# Side-chain substitutions in a minibinder against a lipocalin-like protein

The target was a lipocalin-like domain-containing protein from Alphaproteobacteria: MKNCLKTTLISLSVIGMFATAQADTFTELTRSKWSIGNLPCNLNGGAYTQYGDKYKTGSLFTSGGKPNATSQRTWHEFTKNADGSVTLDYKIFADGNRLMEQMTGSRNTVVGGGKTTMLVRGNTLYKSAIIVRLDLDALLNRQGVKYKSSTEETTSTRCKF

The starting design was a 63-residue minibinder: MKLKILTYEEAKERFENVDEEDLLAQRENDKWIFAFTEDGELYVFTVKEDEHVLRFKKIKVFL

Structure prediction before any mutation:
């Protein structure tokens, strides 16, 4: 008899907590468009990021709402973290950009990438990233394929559309 | 292909007419470096003012 009452009380408390819980960061992240820094989301016909809704497959970004979205091949993996944040690992390949293919010598050259930890709180997306990009000066001066890295801490705002 | 350096004023309208696959833009410290091909030639120019960069419709900002 007491085990049934304990189970019922635990279930009611858990249901109450779940009813007030917000969606996790991945769900919130992928169902909205996010501003680029503090720029207006409608700047120049659309200035936002829209993430794909798959952890490991499909496109890292969707092309919805952006007139000139790139078609370069990407690889990515989202990982949920214990603190409720989500980490994105990604690579962008030269494949899909003729100039990058020509200058780097292969469609499989990695031309960009990073590791970005993200947390959604209300209408704000907090990002902490290590970004790796092609050293363009080296490439244009025929010094070969080299990379630069940087760290960034940025925020984005949920677009209203 | 030969490398040619342009000013922003020489490049701005030509850059907008180039296919997305034949151009690139990347921020380098306090400036942007742009490159594109046209008729087998490689053109490069830089832009220091972010306002001018944001007027190009072909610029993708990822991350």
């Amino acid at each position: 008899m007491k085990n049934c009452l304990k189970t019922t009380l635990i279930s009611l408390s858990v249901i109450g907590m779940f009813a007030t819980a917000q969606a996790d960061t991945f769900t919130e992240l992928t169902r909205s468009k996010w501003s680029i820094g503090n720029l207006p989301c409608n700047l120049n016909g659309g200035a936002y990021t829209q993430y794909g809704d798959k952890y490991k497959t499909g496109s890292l970004f969707t092309s919805g709402g952006k007139p000139n979205a790139t078609s370069q091949r990407t690889w990515h993996e989202f990982t949920k973290n214990a603190d409720g944040s989500v980490t994105l690992d990604y690579k962008i390949f030269a494949d899909g950009n003729r100039l990058m293919e020509q200058m780097t010598g292969s469609r499989n050259t990695v031309v960009g990438g990073g590791k970005t930890t993200m947390l959604v709180r209300g209408n704000t997306l907090y990002k902490s990233a290590i970004i790796v990009r092609l050293d363009l000066d080296a490439l244009l001066n025929r010094q070969g394929v080299k990379y630069k890295s940087s760290t960034e801490e940025t925020t984005s705002t949920r677009c209203k559309f | 292909m030969k490398l040619k350096i342009l000013t922003y004023e020489e490049a701005k309208e030509r850059f907008e007419n180039v296919d997305e696959e034949d151009l690139l833009a990347q921020r380098e410290n306090d400036k942007w470096i742009f490159a594109f091909t046209e008729d087998g030639e490689l053109y490069v120019f830089t832009v220091k003012e972010d306002e001018h960069v944001l007027r190009f419709k072909k610029i993708k900002v990822f991350l």

The site included hydrophobic residues on the target's helices (Leu99, Met100, Met103, Leu136 and Leu140), with charged Arg98, Arg133, Lys148 and Glu152 around them. The binder laid its second strand and the preceding loop across this surface. Its C-terminal portion reached target loops bearing Ile36, Leu39, Phe61 and Thr70.

Every structure and effect on binding described here was computed, not measured. Each mutant was compared with the parent, meaning the best design up to that point.

## L24Y/F36L

Binder Leu24, in the second strand, rested against target Leu99, Met100 and Leu136, while binder Phe36, in the third, grazed target Leu99. The mutant ranked far worse and had no reliable placement on the target. A tyrosine hydroxyl may be costly among nonpolar groups, although shrinking Phe36 could also have been responsible.

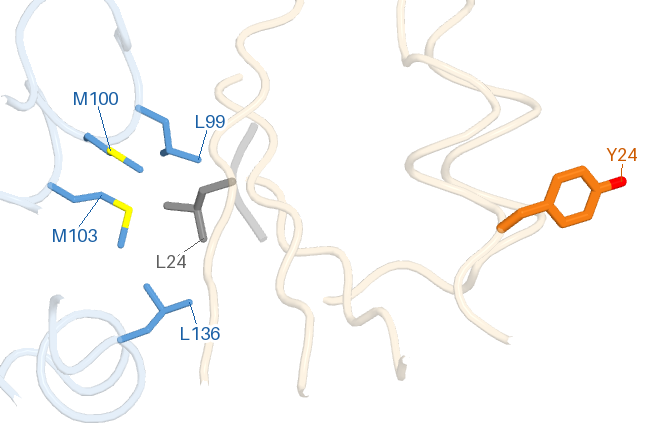
L24Y overlaid on the parent's pose near target Leu99, Met100, Met103 and Leu136, with the old side chain gray, the new one orange and target residues blue. Dashes in these pictures mark polar contacts in a single prediction; the text counts only contacts that most of the models share.

## D22S/E28D

Binder Asp22 and Glu28 formed salt bridges with target Arg98 and Lys148, respectively. The pair of substitutions was predicted to be harmful, and the binding mode became uncertain. Serine has no charge and aspartate has less reach than glutamate, so either bridge may have suffered.

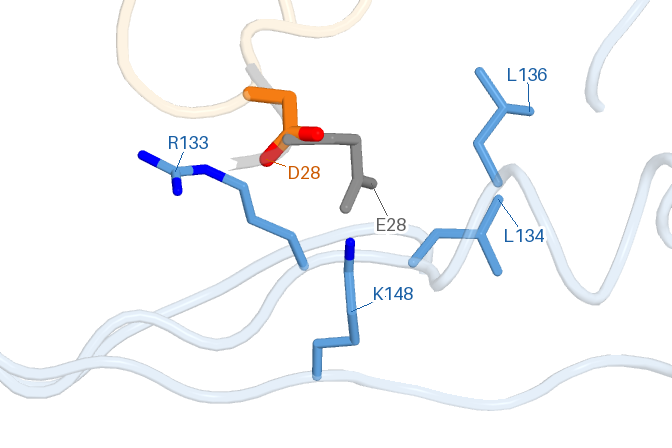
E28D beside target Arg133, Leu134, Leu136 and Lys148.

## L54Y

In the binder's second helix, Leu54 touched target Leu39 and Leu43, and its backbone hydrogen-bonded to target Asn44. Tyrosine ranked better, and this mutant became the parent. It kept the hydrogen bond and the Leu39 contact but lost Leu43, so the contacts alone did not explain the gain.

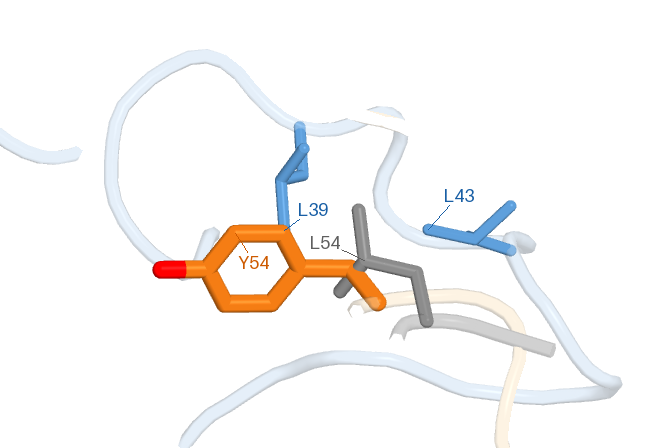
L54Y with target Leu39 and Leu43.

## F56G

Binder Phe56, a loop residue, only brushed target Asn44. With glycine there, the design was much less likely to bind, by the model, and no convincing complex emerged. Since little direct contact was at stake, the ring may have supported the binder's own structure, which flexible glycine could not do.

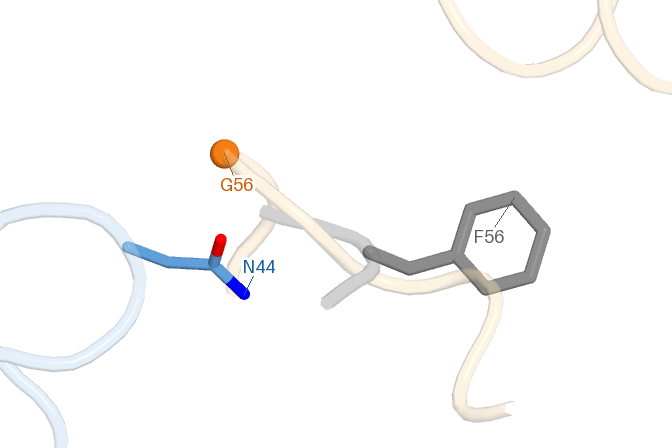
F56G overlaid on the parent's pose near target Asn44.

## L23V

Binder Leu23 hydrogen-bonded to target Asn97 through its backbone. Valine was predicted to be harmless but no improvement, so the parent stayed. The bond survived, as suits an interaction made by the main chain. The pose shifted, bringing binder Tyr54 onto target Ile36 in place of binder Val61, and binder Lys60 onto target Thr70.

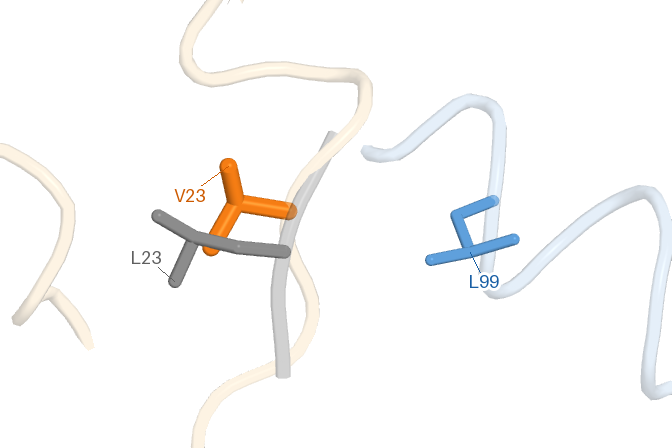
L23V next to target Leu99.

## E20R/F36D

Binder Glu20, in a loop, lightly touched target Ala69 and Asn97, and binder Phe36 lay at the edge of target Leu99. This mutant ranked far worse, with no dependable pose. Aspartate in place of a strand phenylalanine might have destabilized the fold, but the charge reversal at position 20 could not be excluded.

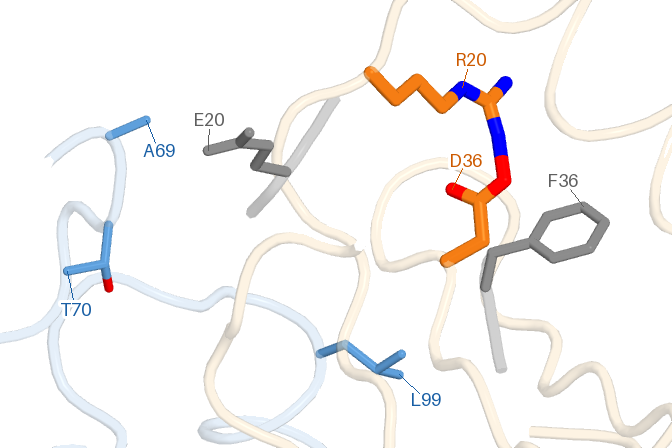
E20R/F36D overlaid on the parent's pose near target Ala69, Thr70 and Leu99.

## M1Q

The binder's N-terminal Met1 lay against target Gln102. Glutamine was predicted to be very harmful, leaving the complex poorly defined. The two side chains are similar in length, so methionine's nonpolar character may have mattered, though its modest contact hardly explained so large a loss.

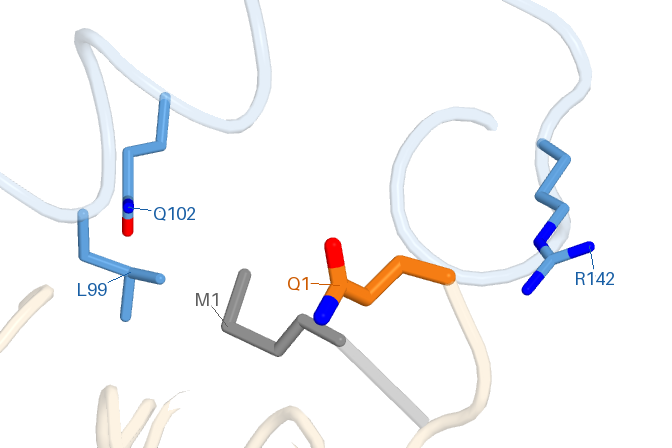
M1Q overlaid on the parent's pose near target Leu99, Gln102 and Arg142.

## L3E/Q26N

Binder Leu3, in the first strand, skimmed target Leu140. Binder Gln26, in the second, packed against target Arg133 and Leu136 and hydrogen-bonded to the backbone of target Leu134. The model judged the mutant much less likely to bind and could not place it reliably. Asparagine may have been too short for that bond, or glutamate unwelcome in nonpolar surroundings.

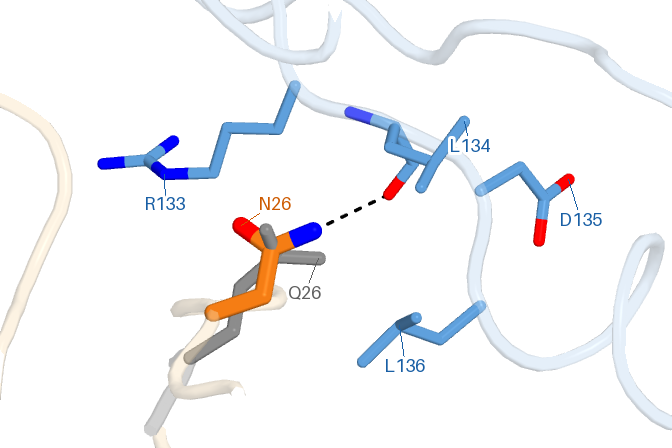
Q26N beside target Arg133, Leu134, Asp135 and Leu136.

## L3I/V61I

Binder Leu3 had only marginal contact with target Leu140, while binder Val61, in the C-terminal loop, sat on target Ile36. The double isoleucine mutant ranked worse. Ile3 packed more fully against target Leu140 and Ile61 retained its partner, so the contacts offered no reason for the decline.

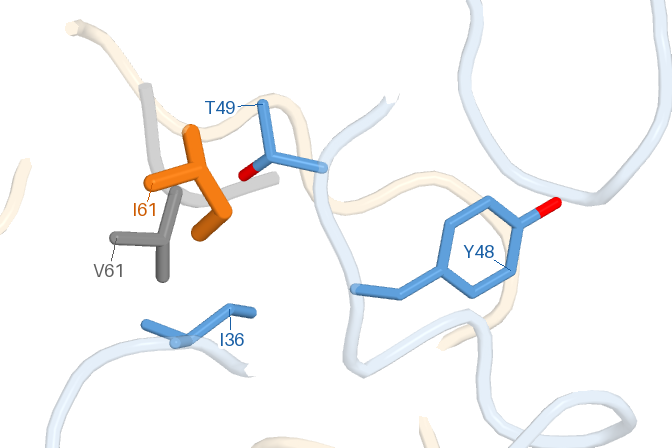
V61I with target Ile36, Tyr48 and Thr49.

## F62R

Near the binder's C-terminus, Phe62 leaned on target Phe61 and Thr70. Arginine was predicted to be very harmful. It found no lasting partner, and the pose moved: binder Val61 left target Ile36, while the backbone of binder Arg27 bonded to target Arg133. A charged side chain probably suited this partly aromatic surface poorly.

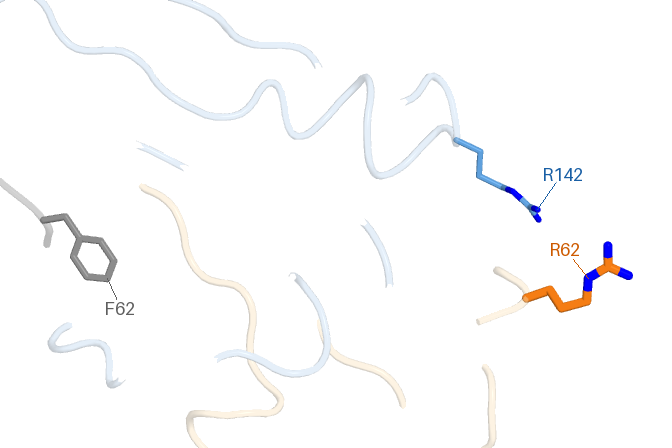
F62R near target Arg142, with the parent overlaid on the mutant's pose.

## Q26P/F56R

Binder Gln26 bonded to the backbone of target Leu134 while touching target Arg133 and Leu136, and binder Phe56 made glancing contact with target Asn44. The mutant ranked far worse and lacked a credible binding mode. Proline disrupts strands and has no side-chain amide, but losing Phe56 had already been costly by itself, so either substitution might have sufficed.

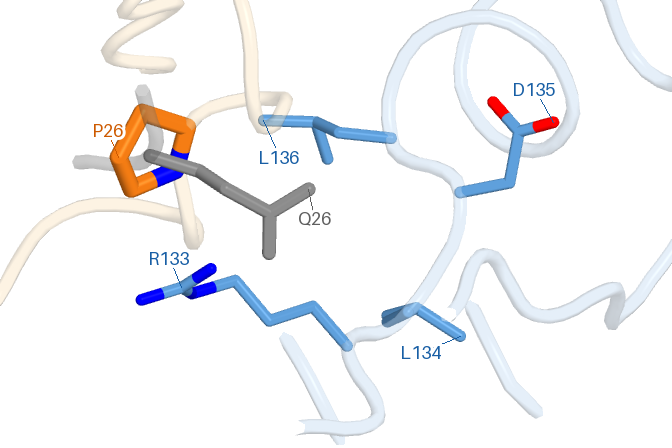
Q26P overlaid on the parent's pose near target Arg133, Leu134, Asp135 and Leu136.

## E21S/L24F/R55S/F62I

Binder Glu21, in a loop, formed main-chain hydrogen bonds with target Arg98 and Leu99, and also packed and paired its charge with Arg98. Binder Leu24 touched target Leu99, Met100 and Leu136, binder Arg55 grazed target Asn44, and binder Phe62 met target Phe61 and Thr70. Together the substitutions were predicted to be helpful, and all were carried forward.

Ser21 lost the salt bridge but kept the other interactions. Phe24 extended its packing to target Met103, and binder Tyr54 gained target Ile36, whereas Ser55 and Ile62 made no persistent contact. Fuller hydrophobic packing was a plausible cause, though this mutant could not assign credit.

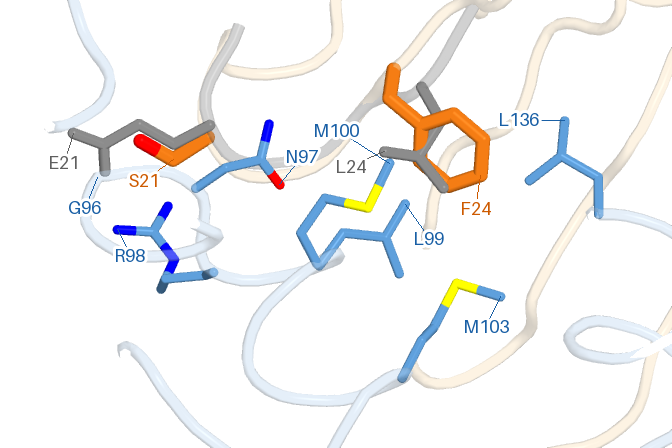
L24F and E21S among target Gly96, Asn97, Arg98, Leu99, Met100, Met103 and Leu136.

## F24L

Binder Phe24 spanned target Leu99, Met100, Met103 and Leu136. Returning it alone to leucine ranked worse. The Met103 contact disappeared and the pose shifted. This isolated a contribution from phenylalanine, whose larger ring probably filled the hydrophobic patch more completely.

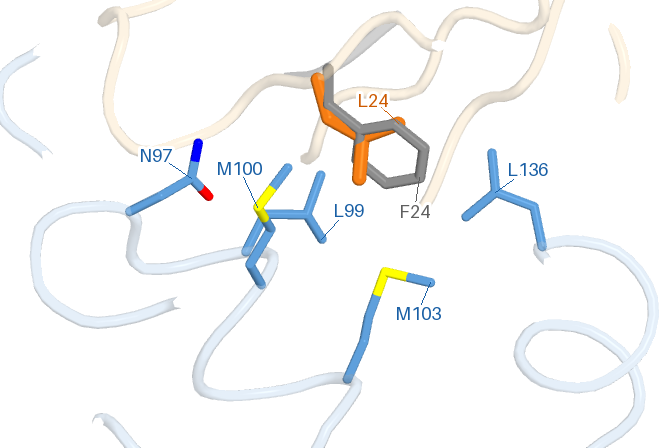
F24L among target Asn97, Leu99, Met100, Met103 and Leu136.

## R27Y

Binder Arg27, in the second strand, formed a salt bridge with target Glu152 while lying close to the like charge of target Arg133. With tyrosine, binding was much less likely, by the model. Tyr27 made a backbone hydrogen bond to target Arg133 but could not replace the bridge. The attraction to Glu152 apparently outweighed any nearby repulsion.

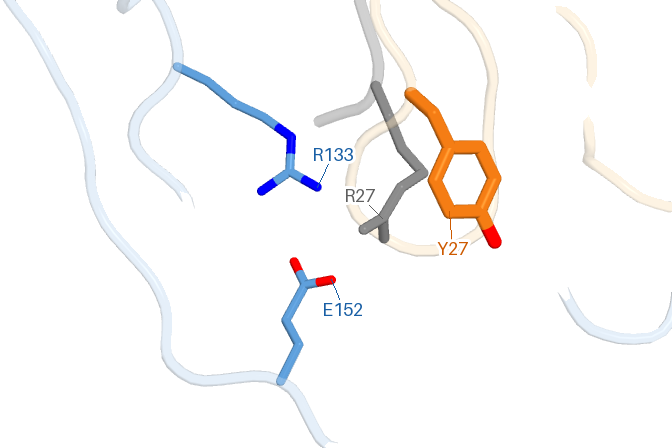
R27Y with target Arg133 and Glu152.

## Q26M

Binder Gln26 combined packing on target Arg133 and Leu136 with a hydrogen bond to the backbone of target Leu134. Methionine was predicted to be harmful. It touched all those residues, and binder Val61 gained target Ser63, but the hydrogen bond was gone. Extra nonpolar contact seemingly could not replace a well-placed amide.

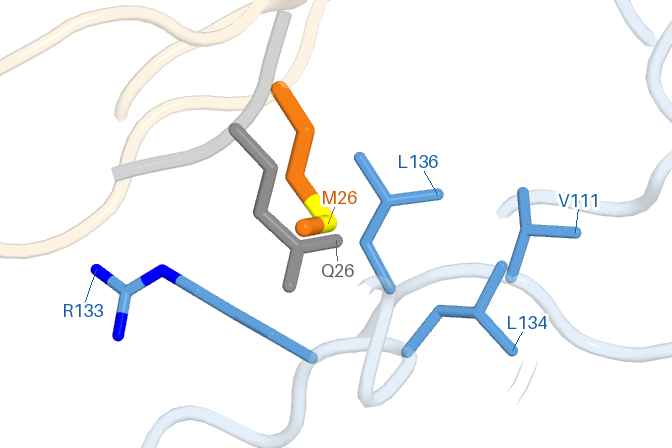
Q26M with target Val111, Arg133, Leu134 and Leu136.

## K2Y/F24M/F36I/I59T

Binder Phe24 covered the hydrophobic patch around target Met100, and binder Phe36 just reached target Leu99. The binder's loop residues Lys2 and Ile59 had no consistent target partners. This mutant ranked far worse, and its position on the target was unresolved. Removing both rings may have weakened the interface and the fold, but no single substitution could be blamed.

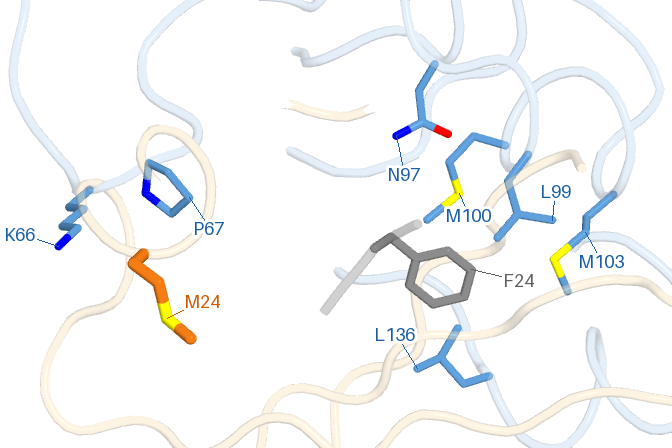
F24M overlaid on the parent's pose near target Lys66, Pro67, Asn97, Leu99, Met100, Met103 and Leu136.

## S21K/K60D

Binder Ser21 made main-chain bonds with target Arg98 and Leu99 and packed against Arg98, while binder Lys60, in the C-terminal loop, touched target Asn68. The model found the mutant more likely to bind, and it became the parent.

Lys21 preserved the serine's interactions. Asp60 settled against target Ala69 and Thr70, hydrogen-bonding to the latter. Binder Ile62 gained target Leu60 and Tyr90, and binder Leu63 traded Tyr90 for a backbone bond to target Tyr51. Better seating of the tail may explain the gain, although neither substitution was tested alone.

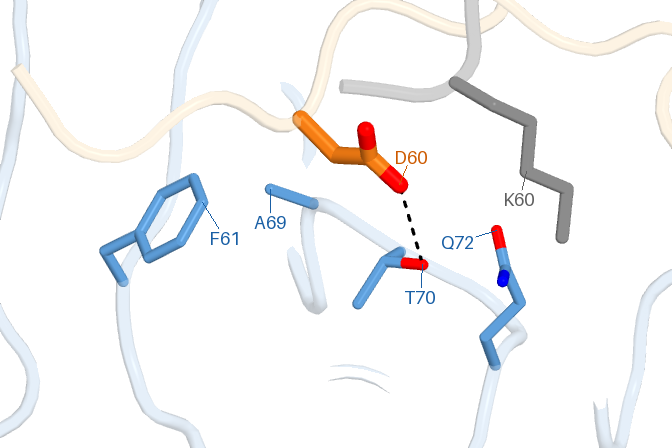
K60D near target Phe61, Ala69, Thr70 and Gln72, with the parent overlaid on the mutant's pose.

## I33V

Binder Ile33, in the third strand, contacted target Leu136. Valine ranked worse. It still touched Leu136, and binder Leu63 gained target Leu60, Phe61 and Tyr90. However, binder Leu42, Glu49 and Tyr54 lost target Leu140, Leu39 and Ala47, respectively. Removing a single methyl group may have subtly changed how the binder sat.

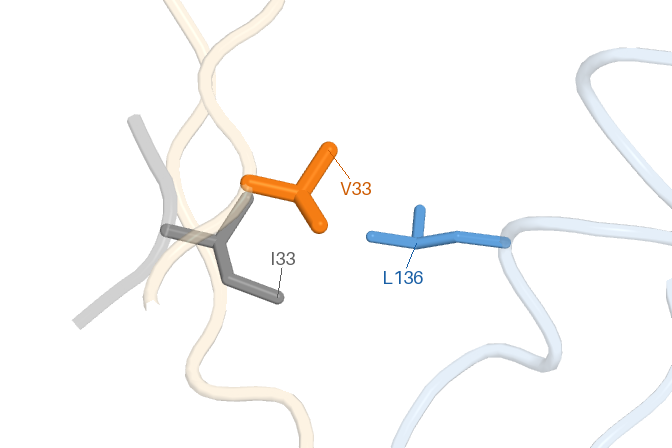
I33V against target Leu136.

## D22A/E28H

Binder Asp22 paired with target Arg98, and binder Glu28 with target Lys148. The substitutions were predicted to be very harmful, and no trustworthy pose resulted. Both negative charges were removed, and the larger loss than with D22S/E28D, which kept one, was consistent with a need for charge pairing.

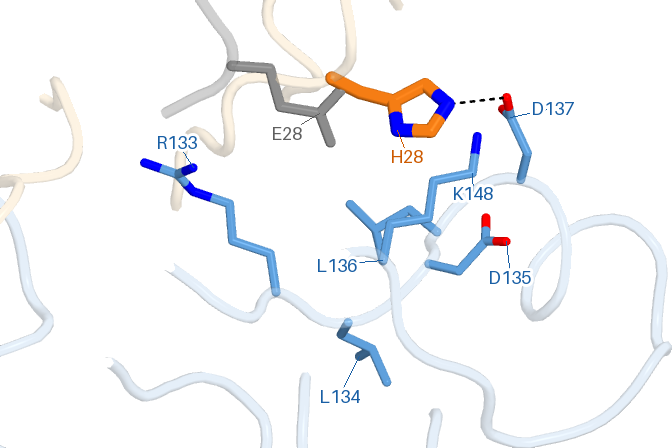
E28H beside target Arg133, Leu134, Asp135, Leu136, Asp137 and Lys148.

## The final design

The best design was the S21K/K60D mutant: MKLKILTYEEAKERFENVDEKDLFAQRENDKWIFAFTEDGELYVFTVKEDEHVYSFKKIDVIL

Relative to the start, it carried E21K/L24F/L54Y/R55S/K60D/F62I. It ranked far better, and its interface was predicted with confidence. In the final model, binder Phe24 lay against target Met100, Val111, Leu134 and Leu136, and binder Tyr54 against target Ile36 and Ala47.

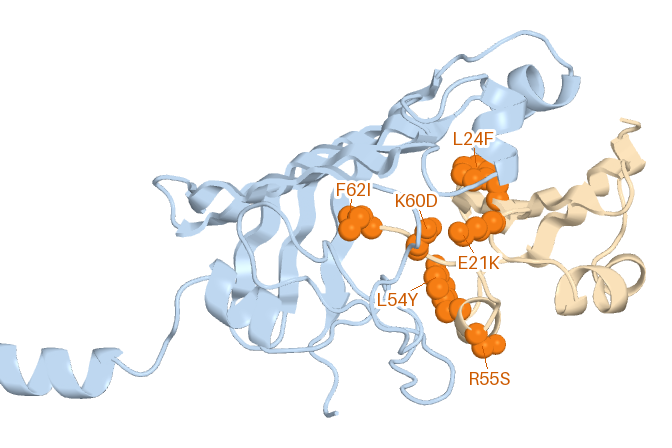
The final complex, with the target pale blue, the binder pale orange and side chains that differ from the start as orange spheres.

## What the predictions favored for this target

The binder's second strand and preceding loop carried much of the interface. The predictions favored phenylalanine at position 24 on the hydrophobic patch, glutamine at 26 for the backbone of target Leu134, and arginine at 27 for target Glu152. They also supported acids at 22 and 28, facing target Arg98 and Lys148, though these were only changed together. Positions 21 and 23 bonded through the main chain and tolerated some variation.

Elsewhere on the binder, the predictions preferred isoleucine at 33 and tyrosine at 54, with nonpolar Leu42 and Val44 meeting target Leu140. In the tail, the best design had a hydrogen-bonding aspartate at 60 and a hydrophobic residue at 62.

The predictions argued against arginine at 62, trading the polar interactions at 26 and 27 for bulk, and replacing Met1 with glutamine or Phe56 with glycine. Every mutant lacking binder Phe36 also ranked far worse, though each had other substitutions. Slight contact with the target was no guarantee that a residue could be spared.